The target is a bacterial transcriptional regulator of the TetR/AcrR family: MGSSRGARRPRIDAATRERVTAAPNRSGTKGAATQTRLLDSALAVFGREGHAGFTVHAVVAESGVSLGSLYHHFGSFHGLASALYARCMADLLDALIARIEHARTARGGVTAVVEGYLAHAVENPIPMRFIYASSYATYLPEHAATIAAIKGPRLEVLGRFLHNHVEKGRIVVLPEPLYEMLIIGPVSEVCERWLAGDARYDLAIAGKYLPERIWRSIRAPHQTRLSSKPSHGP

The starting design is a minibinder of 78 residues: MNDYFGNYTKQDVREFLASARADFEKYFAGEPEEFRAHGSSVLDSLEAQLAAARSPEEYVALMNKAQAFVDFLEREAR

Predicted complex (target, then binder):
Amino acid sequence: MGSSRGARRPRIDAATRERVTAAPNRSGTKGAATQTRLLDSALAVFGREGHAGFTVHAVVAESGVSLGSLYHHFGSFHGLASALYARCMADLLDALIARIEHARTARGGVTAVVEGYLAHAVENPIPMRFIYASSYATYLPEHAATIAAIKGPRLEVLGRFLHNHVEKGRIVVLPEPLYEMLIIGPVSEVCERWLAGDARYDLAIAGKYLPERIWRSIRAPHQTRLSSKPSHGP
Amino acid sequence: MNDYFGNYTKQDVREFLASARADFEKYFAGEPEEFRAHGSSVLDSLEAQLAAARSPEEYVALMNKAQAFVDFLEREAR
């Protein structure tokens, strides 16, 4: 008996939406505004000056927020960079979540995620370049909790979509890490090379081919679709 | 057996069918004409049935049929 467990797929509920949009520190509107100003300034400095010009002094100058206040909110320049990484990742993941919000098929949802990733990179090149410059953000253990608090709830929403379709036999059963590698890996790689200026890569061409190729890499095996007799019940 | 996962409104079913039709038209456009004509016919029928439906029991039944249509698309597409 394949119980149609909640015929209705869980969607982003209000509590989950609130969690996925929450700032890491909710110390009040003044503190939140200062944190946002520092993050916006850090991103602007990175976008303008690149890796070489991304310094605490440049961010202080850009933001007009004192060095002491920066350290109060983020603990260190690496803490600021980690928080900026988490925000850039949250924005990317939110864009992907929005792409699956109304998807009813596995094919539709997976291809929409790939299309969404490409669109986000086109629309947000500086945040994406910052994500790919991972040496600022992801290698220090003391910042892992901040990043996990932002990414985790969003990955849970995407994971529920994915696993619902795995349970329904629409997507192959794989070891968990391979889903991200197969779905996001190819589109992430092409976006990174495109953002680095590699003329061999074109996101319009990637958009023409990658969604279907990625879908086929994870769709359920052909065997039940090749049966010459009516499908026997489960 | 219909799950008792909540009371679907007429609007809930309408939104599901609209989303399923959007998926069908966008992501199954490469399927053979017979497949596409059949899928459109099923969606048209479910929409007509929804227009006539008046009770929570009917909305649950239509949601189950709509989900079965999605299962059909995924199983029968090339």

The site centres on a target loop running from His102 to Thr105 and on the helix that begins just after it, at Ala106. It is rich in positive charge, with Arg104, Arg107, Lys168, Arg170, Arg216 and Arg219 in or around it. The starting binder meets this surface mainly through helices 1 and 3. All structures and binding outcomes here are computed predictions, and none comes from an experiment. Each round makes one replacement in the working design, meaning the best design so far, and is judged against it.

Round 1 makes D3S, in the binder's N-terminal loop, and predicted binding is essentially unchanged. Neither the aspartate nor the serine holds a lasting contact with the target, which may be why the charge matters little here. The pose shifts, and binder Ser19 and Val70 lose their packing against target His102 and Arg104, respectively, at no evident cost. The working design keeps Asp3.

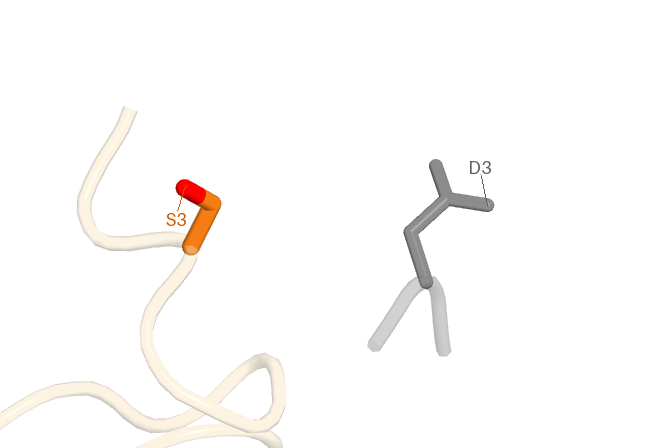
The D3S replacement, with the old side chain in gray and the new in orange; target residues, blue in close-ups, are too distant to appear here. Dashes in these pictures mark polar contacts in a single prediction; the description keeps to bonds found in a majority of the models.

In round 2, E74D in helix 3 is expected to enhance affinity. Binder Glu74 lies against target Thr105, Ala106 and Arg170 and hydrogen-bonds to the backbone of Ala106. Asp74 keeps all of this and adds a hydrogen bond to the backbone of target Arg107 and a salt bridge with Arg170. The first turn of a helix has free backbone NH groups that suit a carboxylate, and the shorter side chain plausibly presents its charge to them better. The pose also adjusts, bringing binder Leu73 against target Thr105. Asp74 is carried forward.

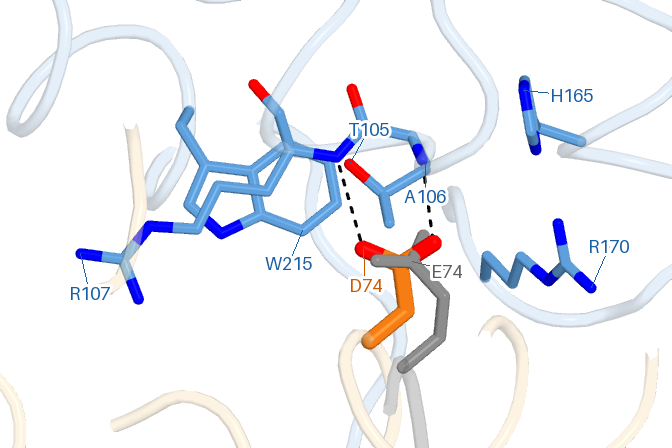
E74D among target Thr105, Ala106, Arg107 and Arg170.

Round 3 tries L73Q, next door in helix 3, and gives a far poorer predicted binder. Leu73 rests on target Thr105, whereas the glutamine variant cannot be placed on the target with any confidence, so there are no new contacts to inspect. A polar amide is probably a poor substitute for leucine's hydrocarbon, either against the threonine or within the binder's own fold.

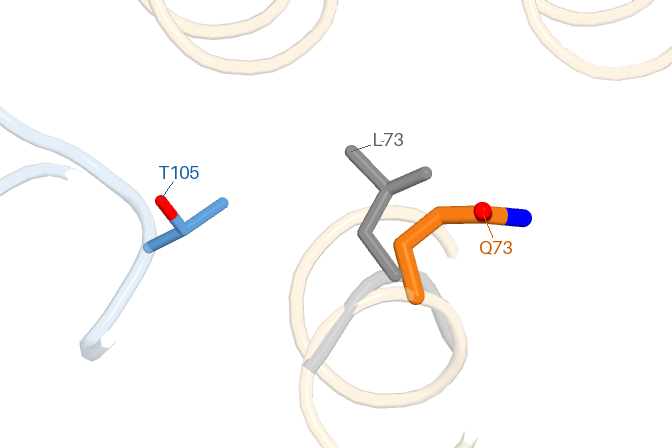
L73Q beside target Thr105, overlaid on the working design's pose.

With L73G in round 4, predicted binding is greatly reduced. Glycine removes the side chain that meets target Thr105, and no reliable bound arrangement emerges. Glycine also tends to destabilize helices, but the simplest reading that covers glutamine too is that this position benefits from nonpolar bulk. Leu73 stays.

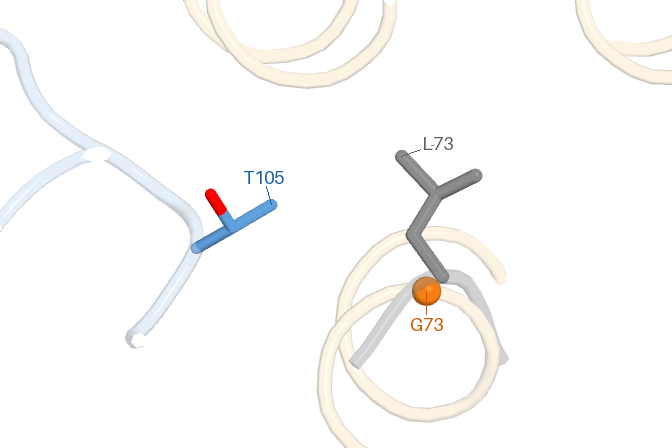
L73G beside target Thr105, overlaid on the working design's pose.

Round 5 moves to helix 1 with A20E, which is expected to reduce affinity sharply. Binder Ala20 only grazes target Arg104. A glutamate might seem a natural partner for that arginine, yet the variant has no well-defined position on the target. The likely difficulty is room: a complementary charge is of little use if the side chain carrying it does not fit.

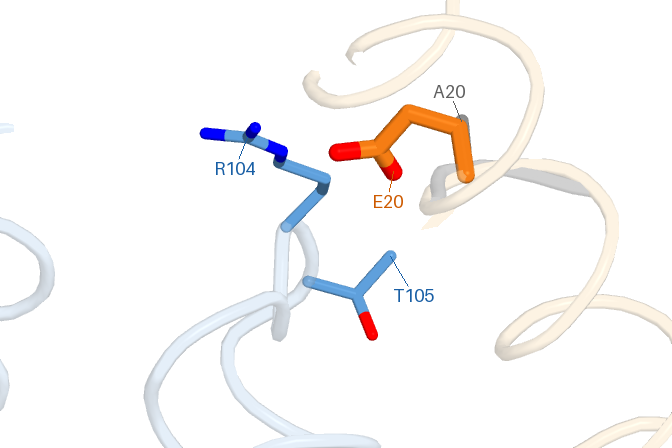
A20E with target Arg104 and Thr105.

Round 6 introduces V70Y in helix 3, and predicted binding falls steeply. Binder Val70 sits against target Arg104 and Thr105, in the middle of the site. With tyrosine, the geometry of the complex becomes uncertain. The large ring probably cannot fit where the compact valine does, and may hold the target loop away from its other partners.

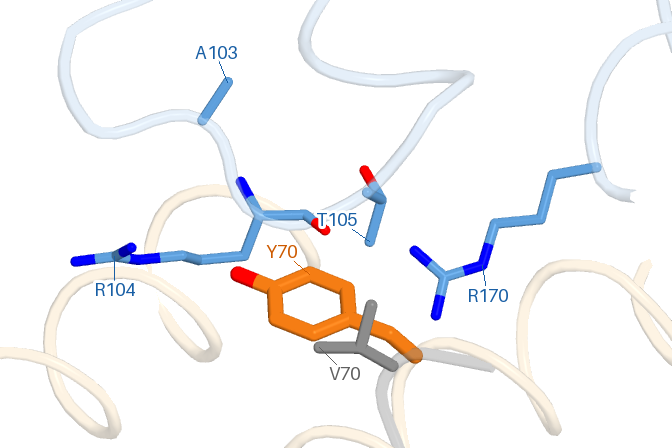
V70Y with target Ala103, Arg104, Thr105 and Arg170.

The replacement in round 7 is A77L, in the tail after helix 3, and the result is a much poorer predicted binder. Ala77 hydrogen-bonds to target Arg219 through its backbone. Leucine could in principle do the same, so this contact does not explain why the variant lacks a dependable pose. Crowding by the larger side chain is one possibility.

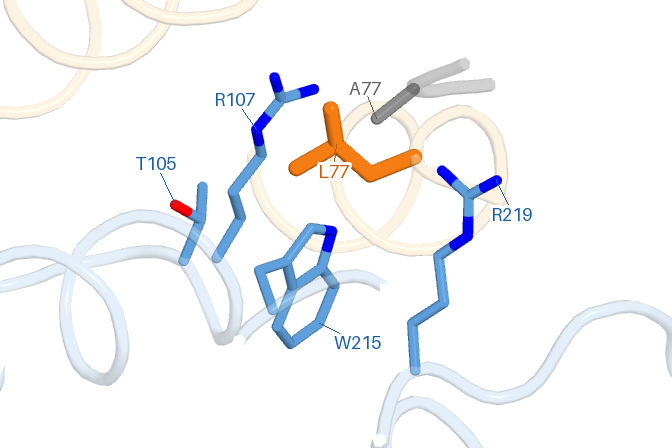
A77L near target Thr105, Arg107, Trp215 and Arg219.

Round 8 makes D74L, and predicted binding is severely reduced. Binder Asp74 bonds to the backbone of target Ala106 and Arg107 and pairs with Arg170. Leucine has a similar branched shape, but its side chain can do neither, and the variant finds no convincing placement. Taken with round 2, this suggests that the position needs a carboxylate, preferably on a short side chain.

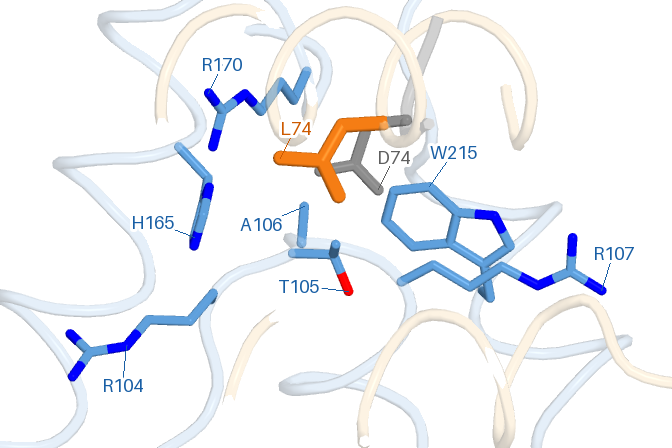
D74L with target Thr105, Ala106, Arg107 and Arg170.

In round 9, E76H at the end of helix 3 is expected to reduce affinity greatly. Binder Glu76 only brushes target Arg225, Leu226 and Ser228, and such light contacts do not account for the loss of a credible pose with histidine. Removing a negative charge near a basic surface may contribute, but the cause is unclear.

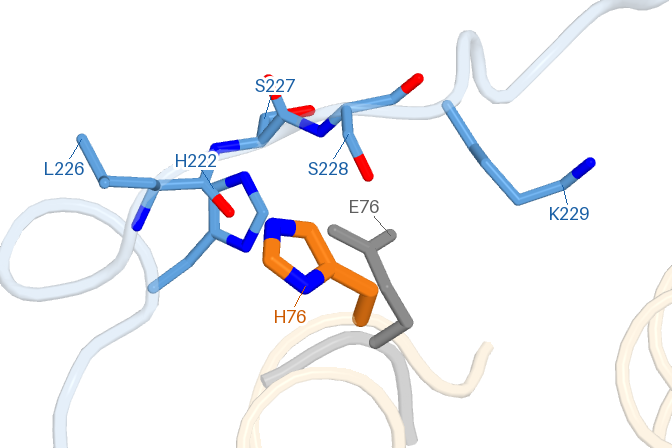
E76H near target His222, Leu226, Ser228 and Lys229.

Round 10 tries F72Y in helix 3, and predicted binding is improved. Neither ring makes a persistent contact with the target, so the added hydroxyl seems to act indirectly. The pose shifts: binder Asp71 gains a salt bridge with target Lys168, binder Asp74 loses its bridge with target Arg170, and binder Arg75 comes close to the like charge of that same arginine. These mixed changes offer no clear explanation for the gain. Tyr72 joins Asp74 in the working design.

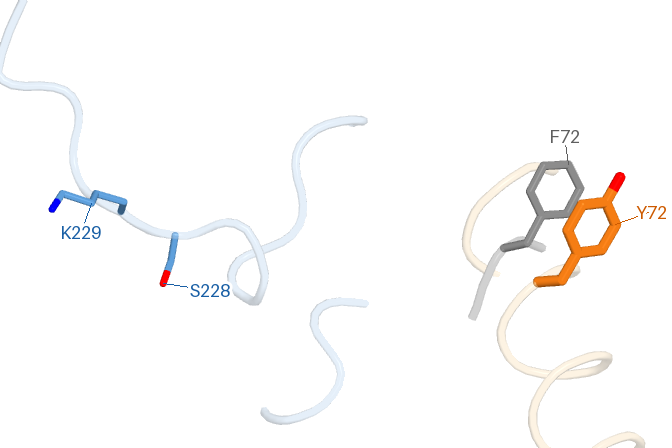
F72Y with target Ser228 and Lys229.

Round 11 places Y27D in helix 1 and yields a far poorer predicted binder. Tyr27 lies along the target helix at Gly108, Thr111 and Ala112 and hydrogen-bonds to Glu115. The aspartate variant has no trustworthy bound structure. It presumably loses the broad cover of the ring, and it would put a negative charge near target Glu115. Even a largely basic site has patches that do not suit an acid.

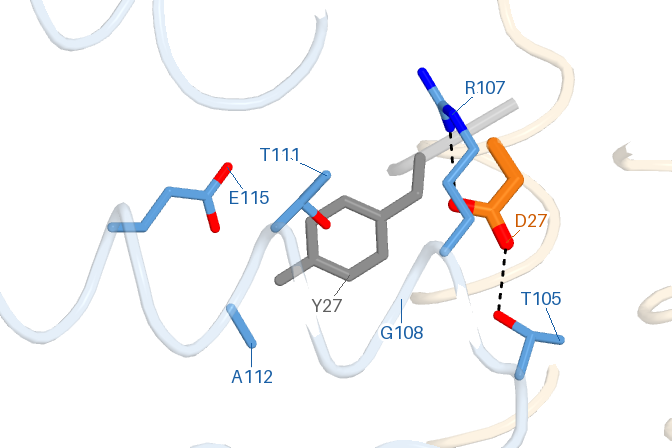
Y27D facing target Gly108, Thr111, Ala112 and Glu115.

L73R, in round 12, is expected to reduce affinity by a wide margin. Binder Leu73 still touches target Thr105, and with arginine the binding mode is unresolved. Repulsion from the basic site could play a part, but glutamine and glycine also fare badly without any charge. The loss of leucine's hydrophobic packing is the inference that fits all three.

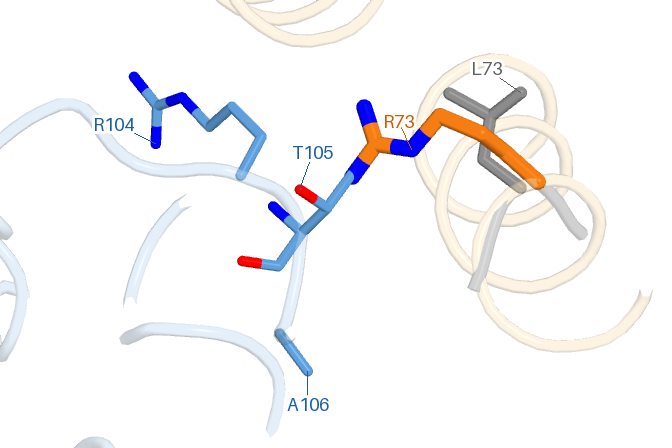
L73R with target Arg104, Thr105 and Ala106.

Round 13 makes D71S in helix 3, giving a better predicted binder. Asp71 has a salt bridge with target Lys168 and a hydrogen bond from its own backbone to target Arg170. Ser71 instead bonds to Arg170 through its side chain. As the pose shifts, binder Gln67 settles against target Lys168 and hydrogen-bonds to Arg170, while binder Arg75 is no longer close to that arginine. These changes apparently outweigh the lost salt bridge, along with the loss of the bond from binder Tyr27 to target Glu115 and of the contact between binder Leu73 and target Thr105. Ser71 is kept.

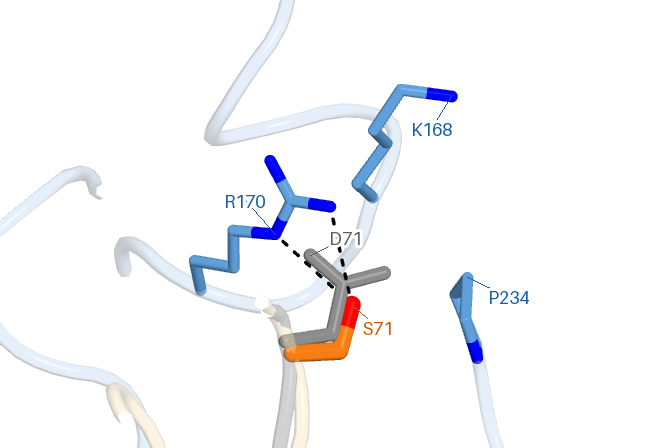
D71S with target Lys168 and Arg170, the previous binder overlaid on the new pose.

In round 14 the replacement is S19D, in helix 1, and predicted binding is strongly reduced. Binder Ser19 sits against target Arg104, but aspartate gives no reliable complex in which a salt bridge could be seen. As at binder position 20, a small neutral residue seems to suit the close approach of this arginine better than an acid does.

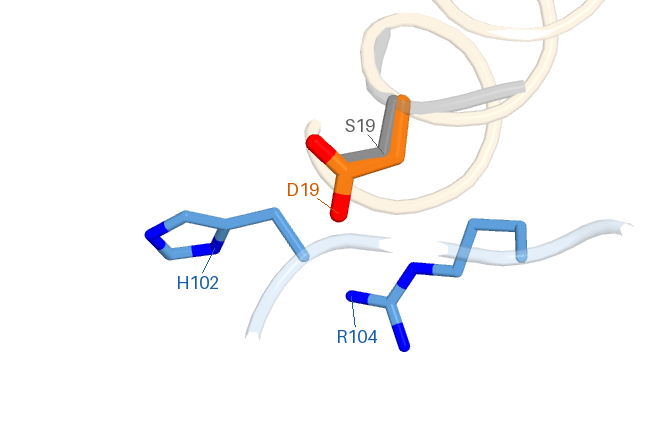
S19D beside target His102 and Arg104.

Round 15 tests F16I, a turn earlier in helix 1, and the variant is a much poorer predicted binder. Phe16 also lies against target Arg104, and isoleucine leaves the binder's placement in doubt. An aromatic ring offers arginine a flat face and the possibility of a cation–π interaction. Isoleucine offers neither, so hydrophobicity alone is probably not enough.

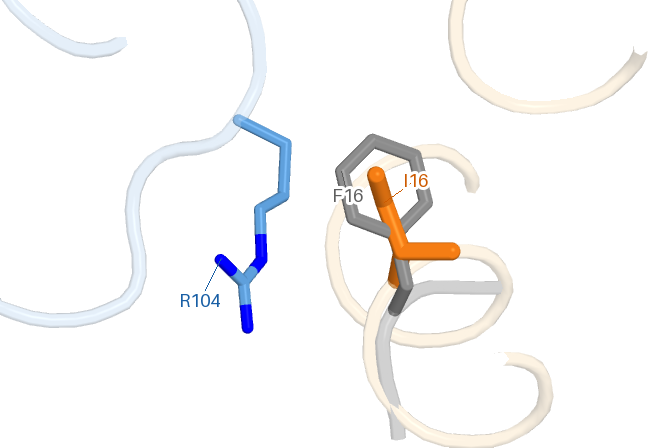
F16I beside target Arg104.

Round 16 brings D23S to helix 1, with a large drop in expected affinity. Binder Asp23 hydrogen-bonds to the backbone of target Arg104 and Thr105 and to the Thr105 side chain. The serine variant settles into no clear pose. A carboxylate can accept several hydrogen bonds at once, and a shorter side chain with a lone hydroxyl is unlikely to hold the loop in the same way.

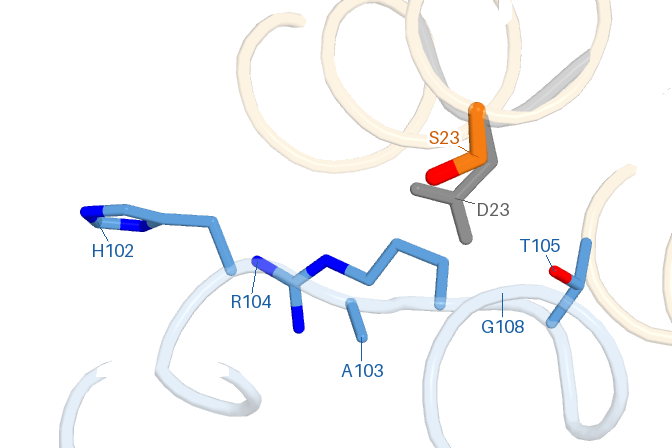
D23S at the target loop from His102 to Thr105.

In round 17, Q67D in helix 3 improves predicted binding. Binder Gln67 rests against target Lys168 and hydrogen-bonds to Arg170 through both backbone and side chain. Asp67 retains the packing and the backbone bond and forms salt bridges with both residues. Elsewhere, binder Ala20 now sits against target Arg104. The added charge probably helps because this position already reaches two basic groups and needs no extra room for aspartate. Asp67 is kept.

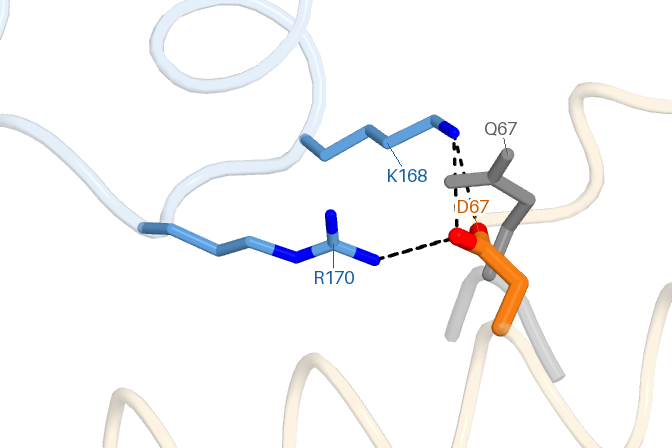
Q67D with target Lys168 and Arg170.

The best design overall carries Q67D, S71 from D71S, F72Y and E74D. It is a far better predicted binder than the start, and its interface is modelled with confidence. Its sequence is: MNDYFGNYTKQDVREFLASARADFEKYFAGEPEEFRAHGSSVLDSLEAQLAAARSPEEYVALMNKADAFVSYLDREAR

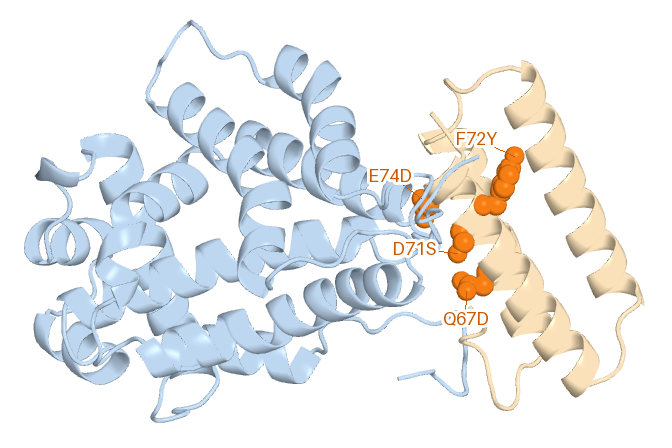
The final complex, with the target in pale blue, the binder in pale orange and the side chains that differ from the start as orange spheres.

The predictions favor a binder that holds the target's Arg104–Thr105 loop with two helices and anchors it with short carboxylates. Binder Asp23 bonds to the backbone of the loop, and Asp74 to the start of the target helix beyond it. Around target Arg104 they favor close packing, with an aromatic ring at binder position 16, small neutral residues at 19 and 20, and a compact valine at 70. Binder Tyr27 covers target Gly108 and Thr111. Facing target Lys168 and Arg170, the preferred arrangement is an aspartate at binder position 67 with a serine at 71.

Binder Tyr72, Leu73, Glu76 and Ala77 are also preferred to the alternatives tried, although direct contacts explain these preferences poorly, and Leu73 has no steady target contact in the final model. The predictions argue against extra bulk at binder positions 20, 70 and 77, against polar residues or glycine at 73, and against removing either anchoring carboxylate. They also argue against adding acids simply because the site is basic: negative charge is expected to enhance affinity at position 67, but to reduce it greatly at 19, 20 and 27.